The binder covered a largely basic surface of heat shock protein 15, where arginine and lysine side chains surround a tryptophan, and it reached out to the target's N-terminus and a helix near its C-terminus. It was a 64-residue minibinder that met this surface with two helices.

Target sequence: MPELSFDAGTSQRIDVWLWCVRAFKTRSLAQKQIKSGHVRIDGDRAKPSDKVKIGQVVVIRRPGAERVLTVQGFLDTRGPASMAAACYIDTSPPPNPLLRAPVPKREKGAGRPTKKDRRAWDRLRGRTSR

Starting binder: HPSEKEREKMEGNMIAEILGDIIDELWDINYALWSRGVLSKKDYKDLYDVIQMLQDVYEILLAQ

Backbone model:
């Protein structure tokens, strides 16, 4: 069962922490992103086995975006969204709106299911049964 | 217009995204049922393990 901890003496592997707080959907995906250099702890490139402590700043780089998460707490397993959000302070900058004309926006969740994608899901599940 | 391989890749990505979001909803559901006293500790753990297996399938889809 997920339990929150705000104990300053606790540390957790960055790959586990990122999965537990729902920054990535799986631990393996978190490991891939860390190994690819997309995750920094206090400005230093992370390794999957590196540990994080309360107060450290985790930066996750994505195409056109950054997530900036200050560690506030830990979950011992992947928990519900509300508990995950309690584990960090999110100071991520907004996506970059540098250009006066709208940049062709890379839609966040372009491959993510939405209500429209739920209709596509219904099609895949059995709308085409024979 | 995309080639057949490009279309198959786009469909696979959409399936993966749908499964990923379902998995996250299941994490919320499992905790909610347990916290309301509906699930035993064993039932919570069993559903936890099922969700982990679905994550394995999700990983296979991402590797496509």
């Amino acid at each position: 069962m997920p339990e929150l901890s705000f104990d300053a003496g606790t540390s957790q592997r960055i790959d586990v922490w990122l999965w537990c707080v729902r920054a990535f959907k799986t631990r393996s995906l978190a490991q891939k992103q860390i190994k690819s250099g997309h995750v920094r702890i206090d400005g230093d490139r992370a390794k999957p086995s590196d540990k994080v402590k309360i107060g450290q700043v985790v930066v996750i780089r994505r195409p056109g975006a950054e997530r900036v998460l200050t560690v506030q707490g830990f979950l011992d397993t992947r928990g519900p969204a509300s508990m995950a959000a309690a584990c960090y302070i999110d100071t991520s900058p907004p996506p970059n709106p540098l250009l006066r004309a709208p940049v062709p926006k890379r839609e966040k969740g372009a491959g993510r299911p939405t209500k429209k994608d739920r209709r596509a899901w219904d099609r895949l599940r059995g709308r085409t049964s024979r | 217009h995309p080639s057949e391989k490009e279309r198959e890749k786009m469909e696979g990505n959409m399936i993966a995204e749908i499964l990923g979001d379902i998995i996250d909803e299941l994490w919320d559901i499992n905790y909610a049922l347990w916290s309301r006293g509906v699930l035993s500790k064993k039932d919570y753990k069993d559903l936890y393990d099922v969700i982990q297996m679905l994550q394995d399938v999700y990983e296979i889809l991402l590797a496509q």

At the outset, the binder's first helix set Asp21, Asp24 and Asp28 against the target's Arg22, Lys25 and Arg78, while its second helix lay across target Trp19 and Thr26. All structures and effects on binding here were computed, not measured. Each step was built on the parent, meaning the best design up to that point, and compared with it.

## Step 1: Glu17Val

Glu17Val, in the first helix, left the binder about as potent as the parent in the prediction. The glutamate had no steady target contact and the valine only grazed target Arg106, so neither seemed to contribute much. The parent was kept.

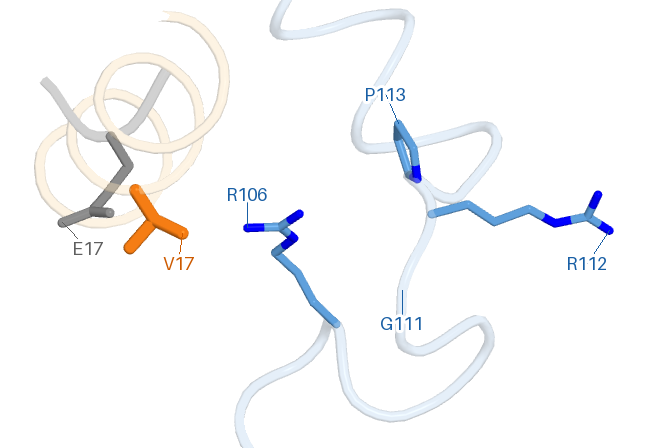
Glu17Val near target Arg106, Arg112 and Pro113, with the old side chain in gray, the new one in orange and target residues in blue. In every panel, a dashed line is a polar contact in that particular model; the description keeps to bonds found in a majority of the models.

## Step 2: Lys41Gln

The binder bearing Lys41Gln was predicted to underperform the parent. Lys41, in the second helix, had rested against target Met1, whereas glutamine found no lasting partner. Lysine's longer hydrocarbon stem probably suited the methionine better, and it stayed.

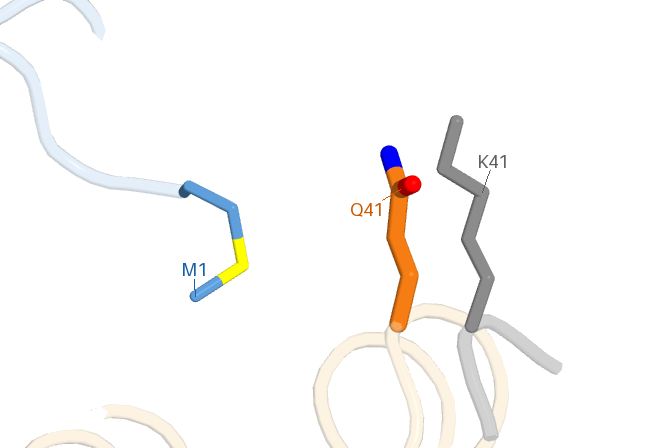
Lys41Gln beside target Met1.

## Step 3: Glu59Asp

A second-helix substitution, Glu59Asp, strengthened modelled binding. Like glutamate, aspartate lay against target Thr26 and hydrogen-bonded to it, but it also bonded to target Ser28. The pose shifted, and binder Ile15 lost touch with target Leu124. The shorter acid may have fitted these hydroxyl-bearing residues more closely, and it was carried forward.

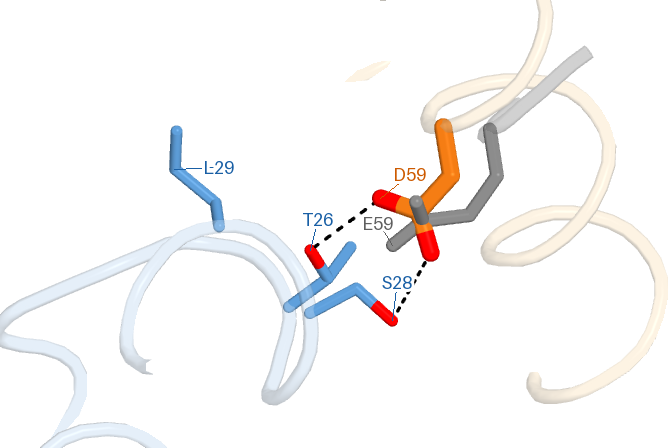
Glu59Asp with target Thr26, Ser28 and Leu29.

## Step 4: Ile22Val and Asp24Leu

Bearing Ile22Val and Asp24Leu in its first helix, the binder was predicted to bind far less strongly, and it could not be placed reliably on the target. In the parent, Ile22 had no steady contact, while Asp24 formed salt bridges with target Lys25 and Arg78 and a backbone hydrogen bond with target Arg22. Losing that charge was the likelier cause, though neither substitution was tested alone. Both were dropped.

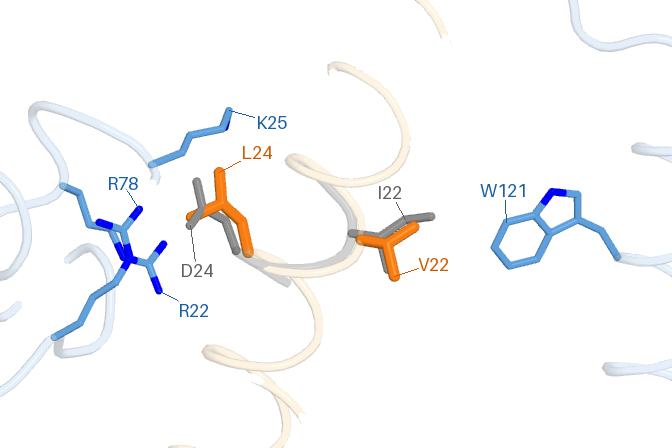
Asp24Leu and Ile22Val laid onto the parent's pose, with target Arg22, Lys25, Arg78 and Trp121.

## Step 5: Trp27Tyr

Next came Trp27Tyr, in the first helix, which improved predicted binding. Tryptophan had touched target Trp19 and Arg78, and tyrosine kept only Arg78. As the pose shifted, however, binder Tyr48 gained a hydrogen bond to that arginine's backbone. The smaller ring perhaps let the binder settle better against this loop. The variant became the parent.

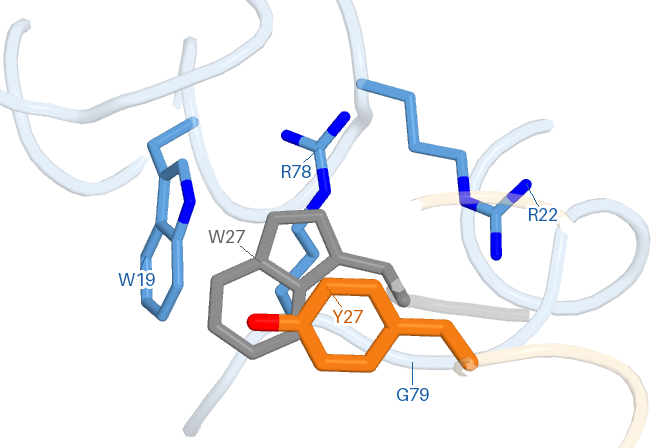
Trp27Tyr among target Trp19, Arg22, Arg78 and Gly79.

## Step 6: Glu11Met

Glu11Met rendered the binder about equal to the parent in computed potency. Neither side chain at this site early in the first helix engaged the target steadily, which fitted the lack of effect. The parent was unchanged.

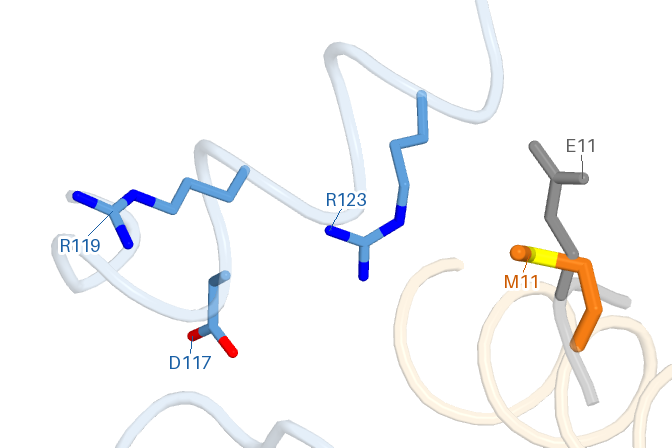
Glu11Met with target Asp117, Arg119 and Arg123.

## Step 7: Asp24Arg

The binder carrying Asp24Arg fell far below the parent in the prediction, with no dependable binding arrangement. The substitution put a positive charge where aspartate had paired with target Lys25 and Arg78, so repulsion and added bulk were both plausible causes. Asp24 was retained.

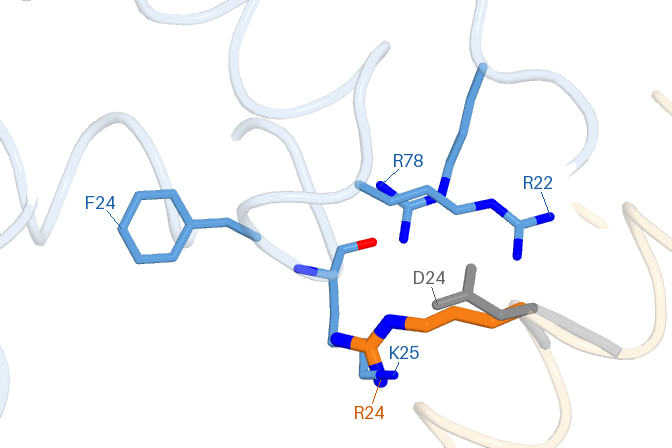
Asp24Arg laid onto the parent's pose, with target Arg22, Phe24, Lys25 and Arg78.

## Step 8: Glu11Met and Gln52Leu

One substitution in each helix, Glu11Met with Gln52Leu, strengthened predicted binding. Met11 still had no stable partner, but Leu52 nestled against target Trp19, which glutamine had only brushed. Because Glu11Met alone had made no clear difference, the gain probably came from placing a nonpolar side chain on the indole ring. Binder Asp59 lost its hydrogen bond to target Ser28, suggesting that bond was dispensable. Both substitutions were carried forward.

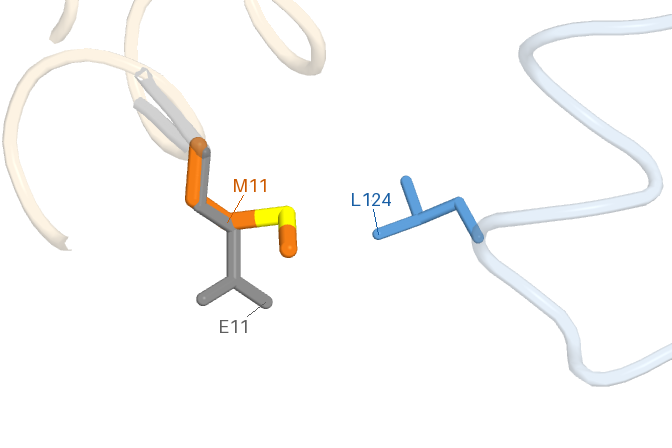
Glu11Met near target Leu124, with the earlier binder laid onto the new pose.

## Step 9: Gln55Glu

With Gln55Glu in its second helix, the binder showed essentially unchanged modelled strength. Glutamate preserved glutamine's hydrogen bond to target Trp19 and its fit against Trp19 and Thr26, presumably because it has a similar shape and also offers an acceptor oxygen. Binder Asp59 regained its bond to target Ser28 without evident benefit. The parent stayed.

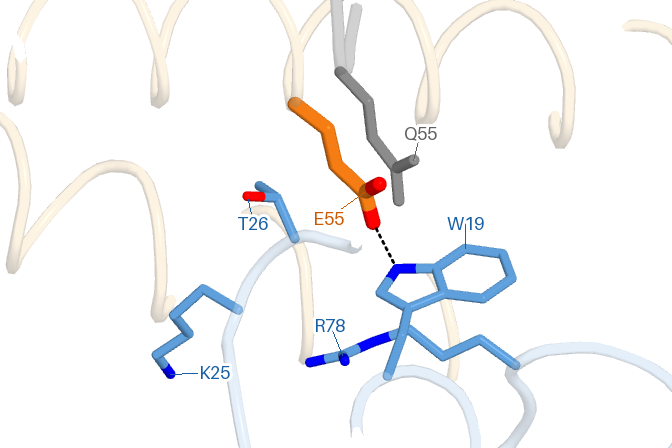
Gln55Glu with target Trp19, Lys25, Thr26 and Arg78.

## Step 10: Gln55Arg

At the same position came Gln55Arg, which worsened computed binding. Arginine still touched target Thr26 but gave up both the hydrogen bond and the packing with target Trp19, and binder Tyr58 came away from target Leu29. An arginine side chain cannot accept a hydrogen bond from the indole NH, which may explain the decline. It was not kept.

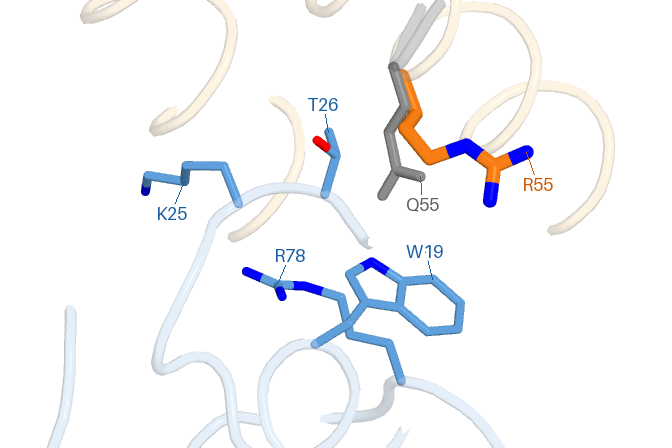
Gln55Arg with target Trp19, Lys25, Thr26 and Arg78.

## Step 11: Asp21Glu

Asp21Glu, in the first helix, left predicted potency near the parent's. Aspartate's salt bridge to target Lys25 gave way to glancing contacts with target Lys25 and Trp121, the pose moved, and binder Tyr58 lost target Leu29. The contacts did not explain why these losses cost so little. Asp21 remained.

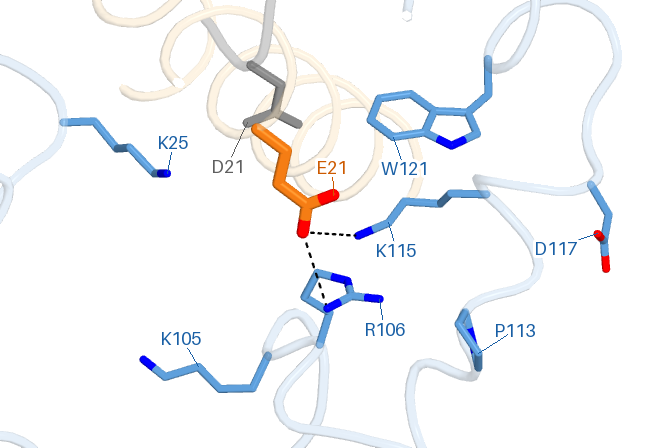
Asp21Glu amid target Lys25, Lys105, Arg106, Asp117 and Trp121.

## Step 12: Trp34Tyr and Gln55Glu

The binder bearing Trp34Tyr and Gln55Glu performed like the parent in the prediction. Tyr34, in the first helix, leaned on target Met1 as tryptophan had, so a smaller aromatic ring appeared sufficient. Glu55 again held target Trp19 and Thr26, and binder Asp59 again bonded to target Ser28. Neither substitution was adopted.

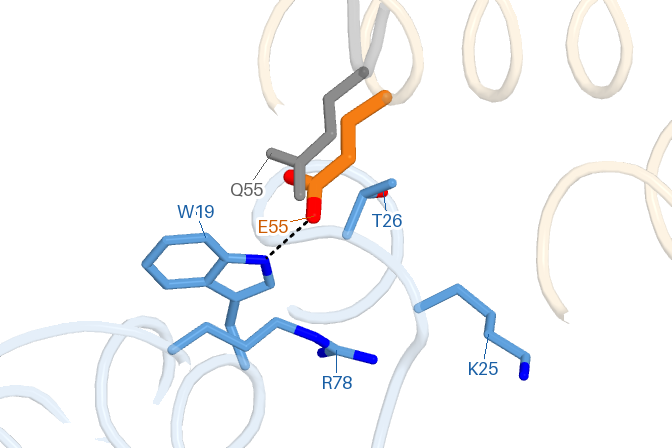
Gln55Glu beside target Trp19, Lys25, Thr26 and Arg78.

## Step 13: Asp24Gly

Removal of a side chain, Asp24Gly, weakened modelled binding. The backbone hydrogen bond to target Arg22 survived, but the packing against it and the salt bridges to target Lys25 and Arg78 vanished. Glycine also tends to destabilize helices. The penalty was milder than with arginine, possibly because glycine removed the acid without adding bulk or opposing charge. The parent was kept.

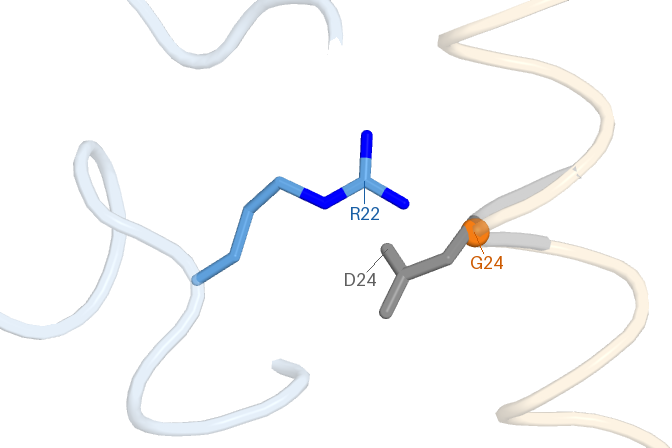
Asp24Gly beside target Arg22, with the earlier binder laid onto the new pose.

## Step 14: Tyr44Trp and Leu62Phe

Carrying Tyr44Trp and Leu62Phe in its second helix, the binder was expected to bind less strongly. Trp44 kept tyrosine's contact with target Met1 and added Pro2, while Phe62 lost leucine's hold on target Leu29. Hydrogen bonds appeared from binder Gln55 to the target's Lys25 backbone and from binder Asp59 to target Ser28. The lost leucine pairing may have outweighed these gains, but the substitutions were not separated. Both were dropped.

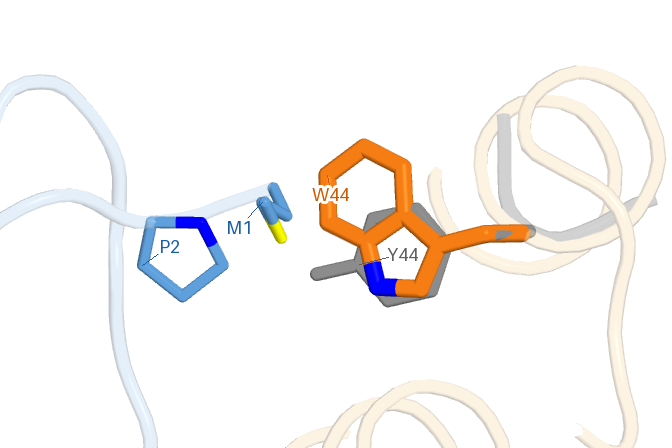
Tyr44Trp with target Met1 and Pro2.

## Step 15: Gln55Tyr

This step introduced Gln55Tyr, which greatly worsened predicted binding. Tyrosine lay against target Lys25, Thr26 and Arg78 but no longer engaged Trp19, and binder Asp24 lost its backbone hydrogen bond to target Arg22. The bulky ring seemed both to miss the tryptophan and to disturb the neighbouring basic patch. Gln55 stayed.

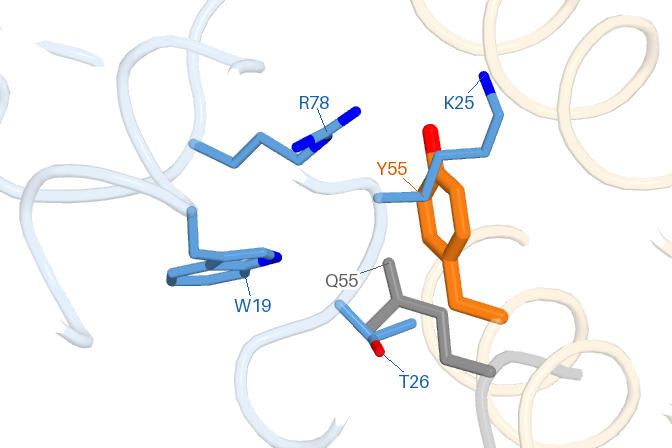
Gln55Tyr among target Trp19, Lys25, Thr26 and Arg78.

## Step 16: Trp34Tyr and Gln55Ile

A paired change, Trp34Tyr with Gln55Ile, sharply weakened computed binding. Tyr34 remained on target Met1, now joined by binder Tyr31. Ile55 kept only target Thr26, losing the hydrogen bond and packing with target Trp19, and binder Leu52 left that tryptophan too. Since Trp34Tyr had been tolerated in step 12, the branched, nonpolar isoleucine was the more probable cause. Neither was carried forward.

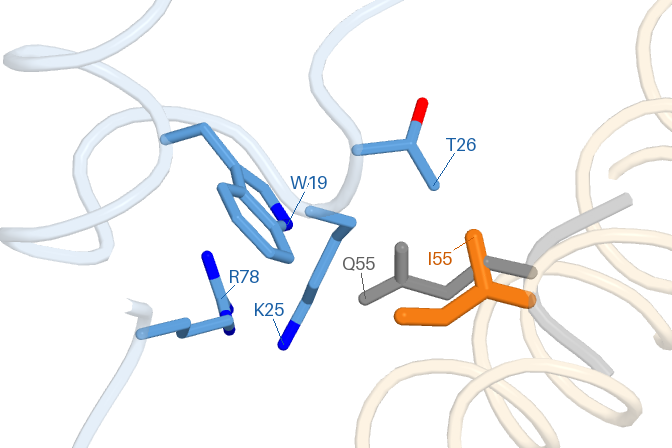
Gln55Ile with target Trp19, Lys25, Thr26 and Arg78.

## Step 17: Asp21Asn

The binder bearing Asp21Asn roughly matched the parent in the prediction. The pose shifted, and a hydrogen bond to target Lys25 replaced the salt bridge. Together with Asp21Glu, this suggested that the ion pair was not essential here. The parent was retained.

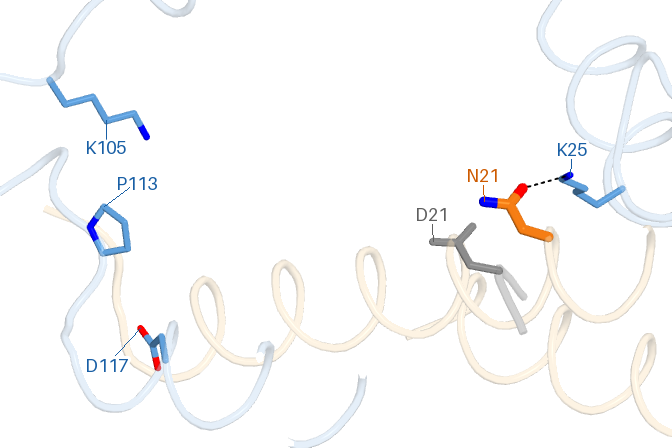
Asp21Asn with target Lys25, Lys105, Pro113 and Asp117.

## The resulting design

The best design overall was that of step 8, which combined Glu11Met, Trp27Tyr, Gln52Leu and Glu59Asp. It ranked far above the start in predicted binding, and its interface was modelled with confidence.

Final binder: HPSEKEREKMMGNMIAEILGDIIDELYDINYALWSRGVLSKKDYKDLYDVILMLQDVYDILLAQ

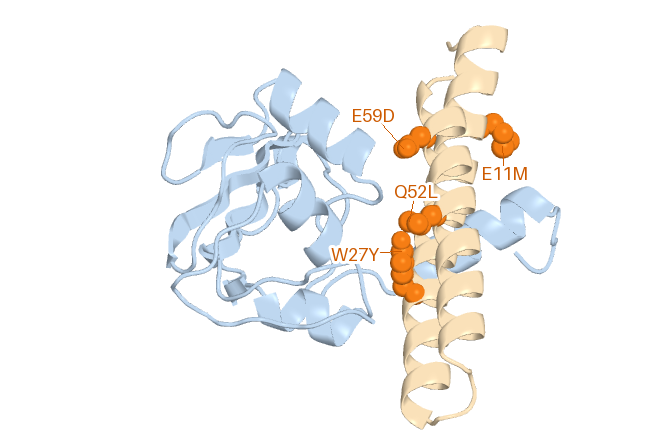
The whole final complex, with the target in pale blue, the binder in pale orange and side chains that differ from the start as orange spheres.

The predictions favored an acidic first helix facing the target's basic patch. Binder Asp24, between target Lys25 and Arg78, was especially sensitive, as every variant without it fared worse. Binder Asp28 paired with target Arg22 but was never varied, while position 21 tolerated glutamate or asparagine.

Around target Trp19, they favored a nonpolar leucine at binder position 52 and a slender hydrogen-bond acceptor, glutamine or glutamate, at 55. Tyrosine was preferred to tryptophan at 27, against target Arg78, and aspartate to glutamate at 59, against target Thr26. At the edges, binder Lys41 and aromatic residues at 34 and 44 covered target Met1, and binder Tyr58 and Leu62 met target Leu29. Binder positions 11 and 17 seemed to matter little.

The predictions argued against removing or reversing the charge at binder position 24, placing arginine, tyrosine or isoleucine at 55, replacing Lys41 with glutamine, and enlarging positions 44 and 62 together.